A single aspartate, set in a loop, was the only charged residue in a site otherwise made of hydrophobic and neutral polar side chains. That site belonged to a yeast cell wall synthesis Kre9/Knh1-like N-terminal domain-containing protein from Agaricales, and our binder was a nanobody. All the structures and binding effects here, however believable, were computed rather than measured.

The target sequence: MFLKSLTALALASFSAARIILQVPTNPVVGAETDINWSSDSASDPQSFTLFLLDANNLPFGLSANFGEVETSTGGTTVTIPSTVHEGQYVLRAVNSTSVDFVFATSPQFDITT

The starting nanobody: QVQLVESGGGLVQAGGSLRLSCAASGISDKIIVMAWYRQDPGKQRALVARILTAYGTQYDDSVKGRFTISRDNAKNTVHLQMNSLKPEDTAVYYCNAVLLKNLESYWGQGTQVTVSS

Predicted complex (target, then binder):
């Protein structure tokens, strides 16, 4: 009884990064935009790089690099570059030294002009 | 200044193999994407394959299973292993790199691949 349940619980309870990126409110090309996240795990990285990606071209649709942020701040203010086009996007929190390693992806959202 | 230098193109018989290489120099920033494009006369460049820093890859459907992209991040070098080549693979192949910080895209001068029947 116990061994199978304990094994399953141990595997299921292994902590991964728990950064949750929130959808920005009314993001507009060329404007300042607040980006917020929660972090609640001891295994969360101390910092991550924040990307904006075209939702229809993942993982290659990198549209902005907002740079490295401290996880503990819970948010940052960015300017959406004028080179970004109106469309559908996600945010990603990635490992700054290995950007293929994704800690979090936001829900999809629209950026307007 | 960033420079991309392709090598490994040439003439090969159908069914043969080639390995393209591209070395980036003058890099002051991390390269987020390296890619191979092809250009036919009178047409725009078309994506053949691209790779993120380690394992995120994408291939054109016409080359999937025959071509393999890989990169050596320590040397800022990307390779395209081209197997089971067909006459329709004949084109000029261009190396492309996108830098992480500014997302600027850089191109090589191209290397000719010719596949004879």
């Amino acid at each position: 009884m116990f061994l199978k349940s304990l094994t399953a619980l141990a595997l299921a309870s292994f902590s991964a990064a728990r950064i949750i990126l929130q959808v920005p409110t009314n993001p507009v090309v060329g404007a300042e935009t607040d980006i917020n996240w929660s972090s609640d795990s001891a295994s969360d990285p101390q910092s991550f790089t924040l990307f904006l990606l075209d939702a229809n071209n993942l993982p290659f649709g990198l549209s902005a690099n907002f740079g490295e942020v401290e996880t503990s701040t819970g948010g940052t203010t960015v300017t959406i570059p004028s080179t970004v086009h109106e469309g559908q996007y996600v945010l990603r929190a990635v490992n700054s030294t290995s950007v293929d390693f994704v800690f979090a992806t936001s829900p999809q959202f629209d950026i307007t002009t | 200044q960033v420079q991309l230098v392709e090598s490994g193109g040439g003439l090969v018989q159908a069914g043969g193999s080639l390995r393209l290489s591209c070395a980036a120099s003058g890099i002051s920033d991390k390269i987020i994407v390296m890619a191979w494009y092809r250009q036919d006369p009178g047409k725009q460049r078309a994506l053949v394959a691209r790779i993120l820093t380690a394992y995120g890859t994408q291939y054109d459907d016409s080359v999937k299973g025959r071509f393999t992209i890989s990169r050596d991040n320590a040397k800022n070098t990307v390779h395209l292993q081209m197997n089971s080549l067909k006459p329709e693979d004949t084109a000029v192949y261009y190396c492309n790199a996108v830098l992480l910080k500014n997302l600027e895209s850089y191109w090589g001068q191209g290397t000719q691949v010719t596949v004879s029947s």

Numbering ran sequentially along each chain, without an antibody scheme. At the outset, the binder's CDR2 gathered around that aspartate, target D100, and neighbouring loop residues. CDR1 touched target F60, L62 and V99, while CDR3 lay against strands bearing target F51 and S63 to N65.

## Position 100 in CDR3

We began with the binder swap L100->F, and the modelled interface improved. Leucine had rested on target F51 and made a backbone hydrogen bond to N65. Phenylalanine kept both and also reached target T49 and V99, probably because its broad ring covered more of this greasy patch. Elsewhere, binder K30 gained a hydrogen bond to the backbone of target S96. This candidate became the current lead.

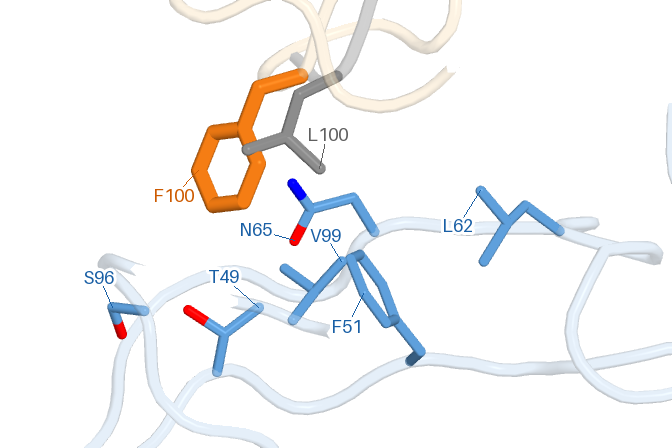
Binder L100->F beside target T49, F51, L62, N65, S96 and V99, with the old side chain gray, the new one orange and target residues blue. Dashes in these pictures mark polar contacts in a single prediction; the text counts only contacts that most of the models share.

## Positions 53 and 54

The next candidate paired T53->G with A54->E in CDR2, and it was superior by the score. Threonine had hydrogen-bonded to target D100 and the backbone of V99, whereas glycine only grazed them. Glutamate retained alanine's backbone bond to D100, and binder L52 lost its contact with that aspartate. These contacts did not explain the gain, and neither swap could be credited alone. Both were carried forward.

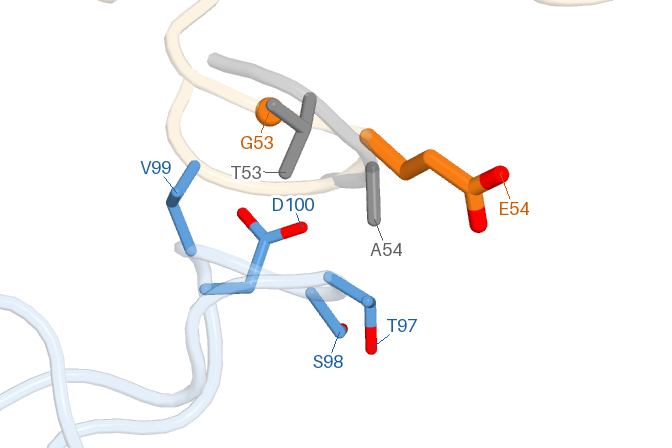
Binder T53->G and A54->E near target T97, S98, V99 and D100.

## Serine at 53

With G53->S, the modelled interface deteriorated sharply. Serine formed a hydrogen bond to target D100, which glycine had hardly touched, so on paper it looked attractive. Perhaps the loop needed the space or backbone freedom that glycine allowed. We kept glycine.

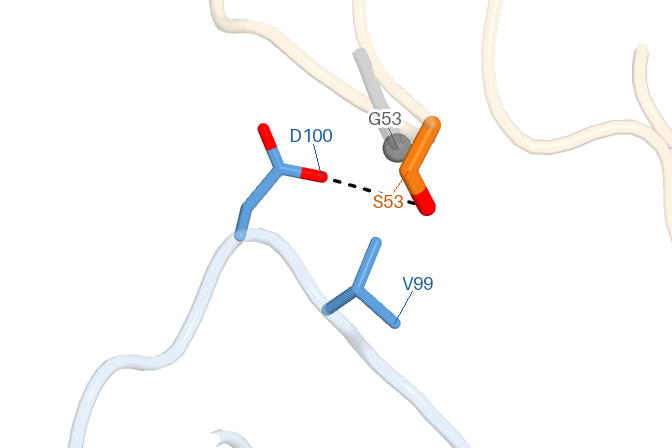
Binder G53->S next to target V99 and D100.

## Positions 53 and 56

Combining G53->L and G56->K gave a candidate far inferior by the score. The two glycines had sat lightly against the target, the first by V99 and D100, the second by F60 and D100. With the longer side chains, the nanobody could not be placed reliably. Crowding was a plausible cause, though we could not tell which swap was responsible. Neither was retained.

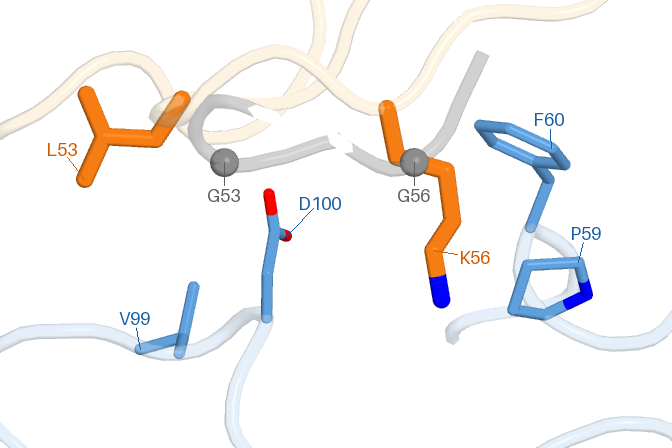
Binder G53->L and G56->K with target P59, F60, V99 and D100.

## Arginine at 55

The CDR2 swap Y55->R made the modelled interface deteriorate. Tyrosine had lain against target D100 and bonded to it through the backbone. Arginine might have been expected to form a salt bridge, yet it scarcely met the aspartate, and binder E54 lost its own backbone bond there. An opposite charge nearby did not guarantee a pairing, and tyrosine stayed.

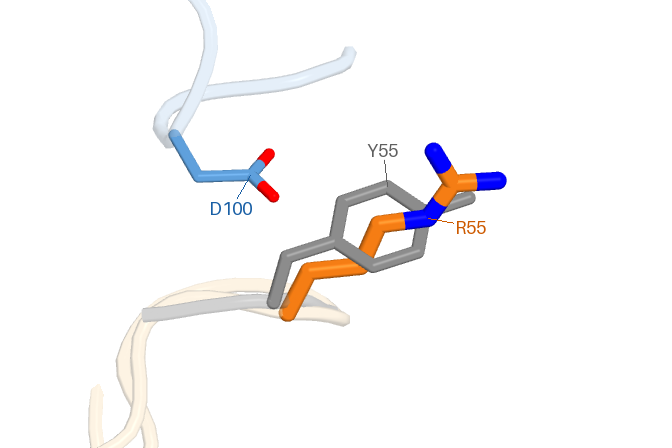
Binder Y55->R beside target D100.

## Threonine at 56

Then came G56->T, and the modelled interface improved. Where glycine had only brushed the target, threonine packed against F60 and hydrogen-bonded to D100 through both backbone and side chain. Its chemistry seemed to suit this boundary, offering a methyl group for an aromatic ring and a hydroxyl for a carboxylate. Although binder L52 slipped off target P59, this candidate became the current lead.

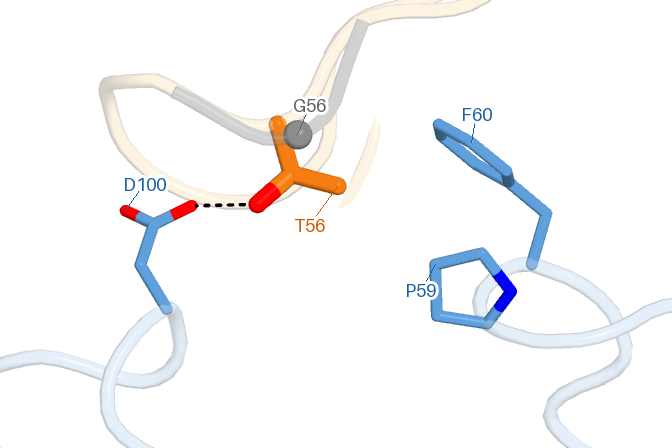
Binder G56->T among target P59, F60 and D100.

## Position 55 alongside T56

On this new background, Y55->R left the score essentially level. Arginine again gave up tyrosine's packing and backbone bond to target D100, but this time binder E54 held its bond. Possibly T56 now steadied the loop, which would explain why the same swap cost less. With nothing gained, we kept tyrosine.

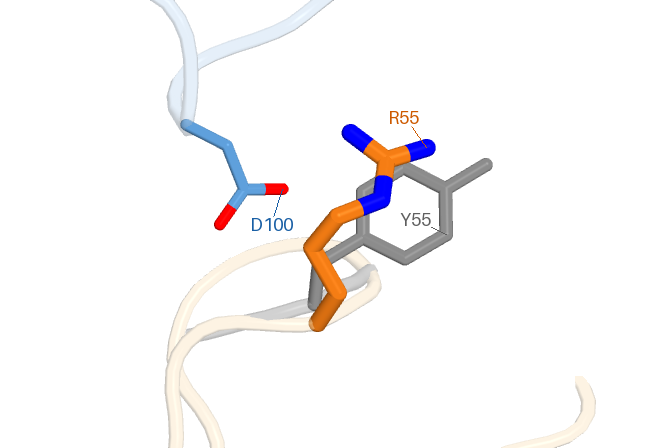
Binder Y55->R and target D100, in the design carrying T56.

## Positions 50 and 103

Under the joint swaps R50->V in CDR2 and L103->Y in CDR3, the modelled interface deteriorated severely. Arginine had bonded to target N57 and leaned on F60, while leucine had covered target L62, S63 and A64. The candidate yielded no trustworthy binding arrangement. Two separate parts of the interface had changed at once, so the cause remained open, and both swaps were dropped.

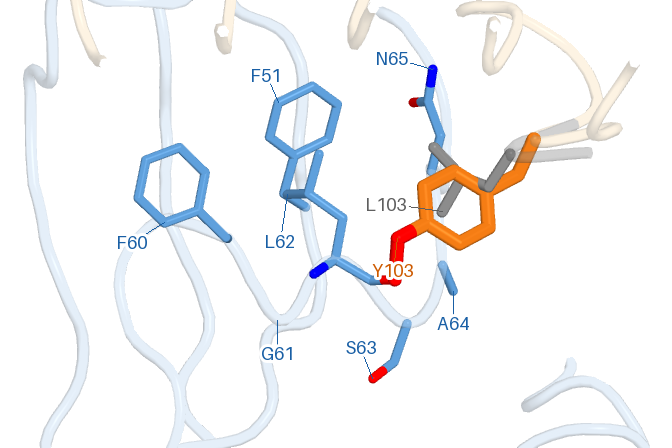
Binder L103->Y, one of the two swaps, with target F51, F60, G61, L62, S63, A64 and N65.

## Tryptophan at 33

In CDR1, V33->W proved greatly inferior by the score. Valine had touched target F60, and tryptophan reached L62 as well, while binder L52 regained target P59. However, binder R50 lost its bond to target N57, and binder Y55 stopped packing on D100. The bulky indole may have pushed the surrounding interface out of register. Valine remained.

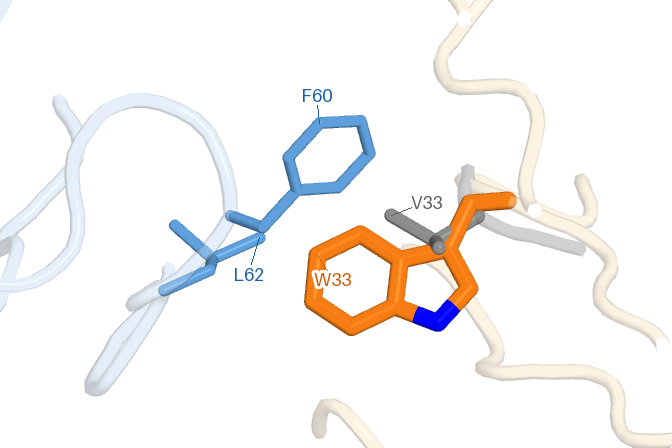
Binder V33->W against target F60 and L62.

## Methionine at 100

Back in CDR3, F100->M left the modelled interface about as good as before. Methionine reproduced phenylalanine's packing on target T49, F51 and V99, along with the backbone bond to N65. This suggested that hydrophobic reach mattered more here than aromaticity. The current lead kept phenylalanine.

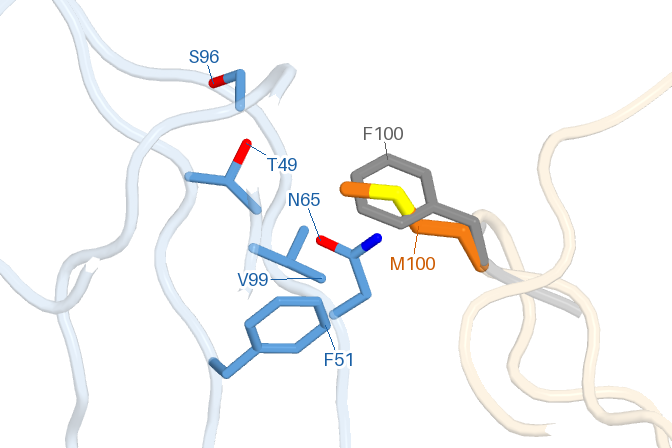
Binder F100->M amid target T49, F51, N65, S96 and V99.

## Phenylalanine at 52

The CDR2 candidate L52->F was comparable by the score. Leucine had bridged target F60 and V99, and the ring extended that coverage to P59 and L62. Meanwhile, binder T56 traded target F60 for P59. The extra packing may have been offset by this rearrangement, and leucine stayed.

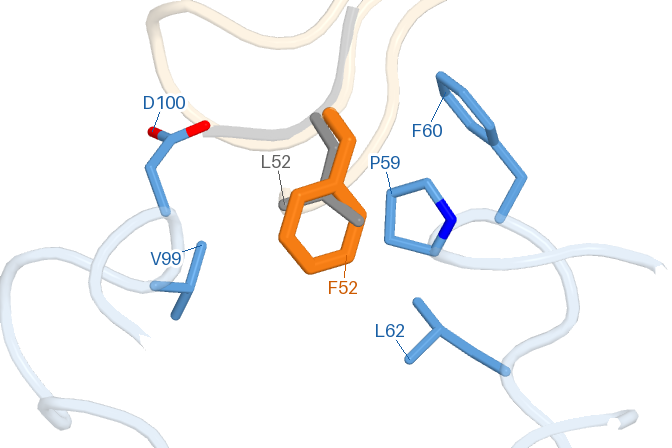
Binder L52->F with target P59, F60, L62, V99 and D100.

## Valine at 52

When we tried L52->V, the modelled interface deteriorated markedly. Valine still touched target F60 but no longer reached V99. Binder V33 also came away from F60, and binder R50 lost its bond to target N57. Since leucine and phenylalanine both served, valine was probably too short to span these two target loops. We discarded it.

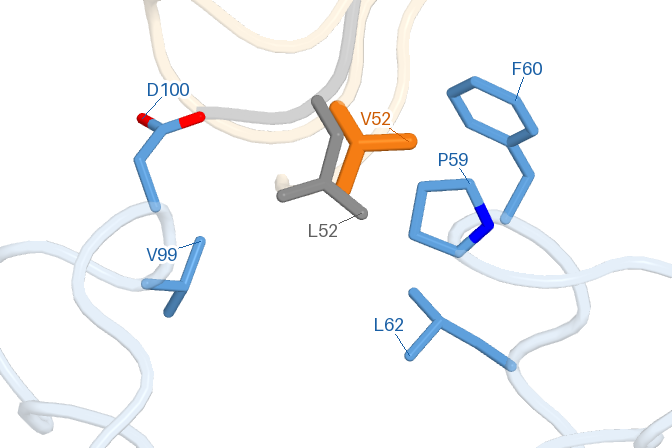
Binder L52->V with target P59, F60, L62, V99 and D100.

## Position 53 alongside T56

Repeated with T56 present, G53->S was inferior by the score, though less drastically than before. Serine again added the bond to target D100 that glycine lacked. But binder E54 and T56 lost their backbone bonds to that aspartate, and binder Y55 lost its packing. The new bond apparently came at its neighbours' expense, so glycine stayed.

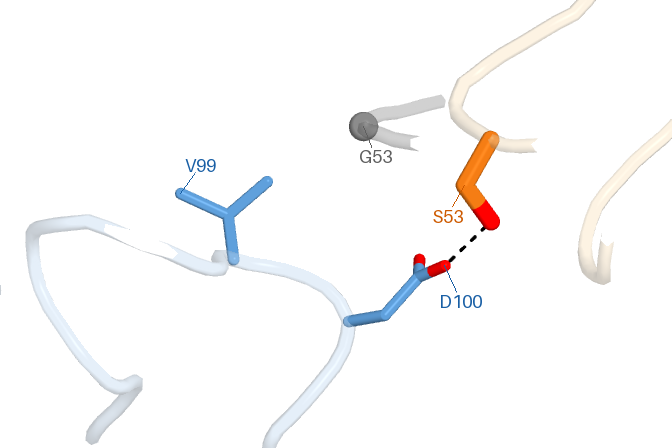
Binder G53->S by target V99 and D100, in the design carrying T56.

## Isoleucine at 50

R50->I produced no appreciable change in the score. Isoleucine preserved arginine's packing on target F60 but could not bond to N57, and binder V33 lost touch with F60. Those lost contacts therefore looked dispensable, and were unlikely by themselves to explain the earlier setbacks. The current lead retained arginine.

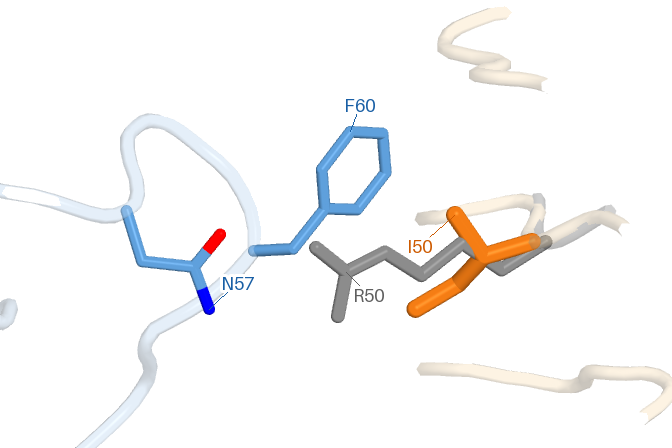
Binder R50->I near target N57 and F60.

## Leucine at 30

With K30->L in CDR1, the modelled interface held steady. Lysine had hydrogen-bonded to the backbone of target S96, which leucine merely skimmed. That bond seemed to contribute little, perhaps because water could compete for it. The swap was not adopted.

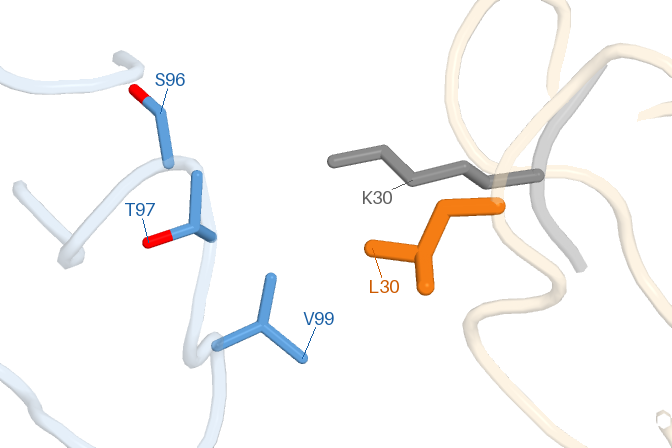
Binder K30->L beside target S96, T97 and V99.

## Arginine at 32

The CDR1 swap I32->R was far inferior by the score. Isoleucine had nestled among target F51, L62 and V99, and with arginine no dependable complex emerged. A long, charged side chain was presumably ill suited to that hydrophobic cluster. Isoleucine stayed.

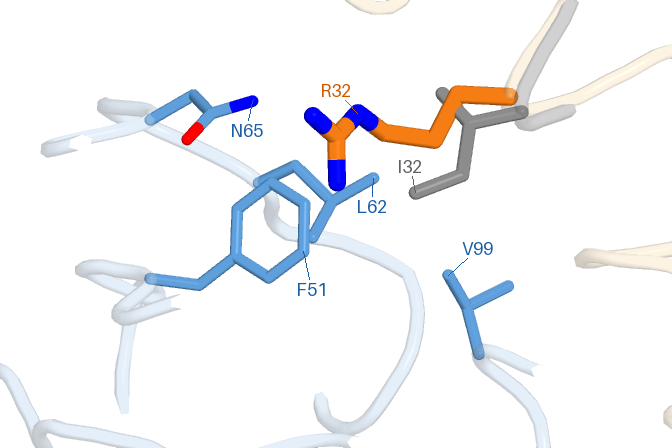
Binder I32->R, laid onto the earlier design's pose, with target F51, L62, N65 and V99.

## The resulting design

The best design overall carried T53->G, A54->E, G56->T and L100->F. It was far superior to the start by the score, and its interface was predicted with confidence.

Its sequence: QVQLVESGGGLVQAGGSLRLSCAASGISDKIIVMAWYRQDPGKQRALVARILGEYTTQYDDSVKGRFTISRDNAKNTVHLQMNSLKPEDTAVYYCNAVLFKNLESYWGQGTQVTVSS

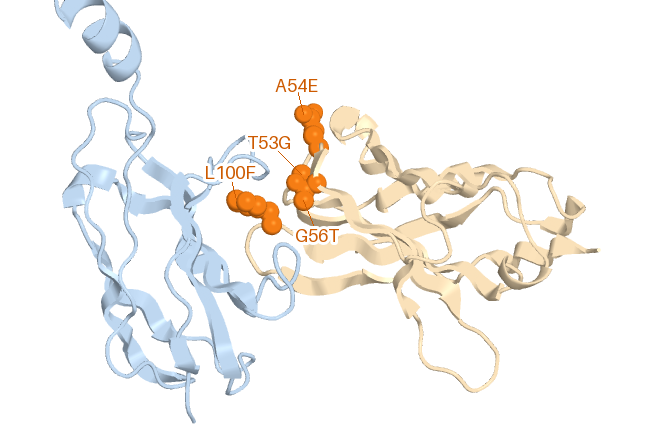
The whole final complex, with the target pale blue, the binder pale orange and side chains that differ from the start as orange spheres.

So what did this target want? The predictions favored hydrophobic cover over target F51, F60, L62 and V99, supplied by isoleucine at binder position 32, a compact valine at 33, leucine or phenylalanine at 52, and phenylalanine or methionine at 100. Binder L103 covered the adjoining strand, but was never tested alone.

Around target D100, they favored backbone hydrogen bonds from binder positions 54 to 56, with glycine at 53 and threonine at 56. Tyrosine was the safer choice at 55, while 30 and 50 each tolerated a hydrophobic replacement. They argued against arginine at 32, tryptophan at 33, shortening 52, and giving 53 even a serine side chain, despite the hydrogen bond it offered.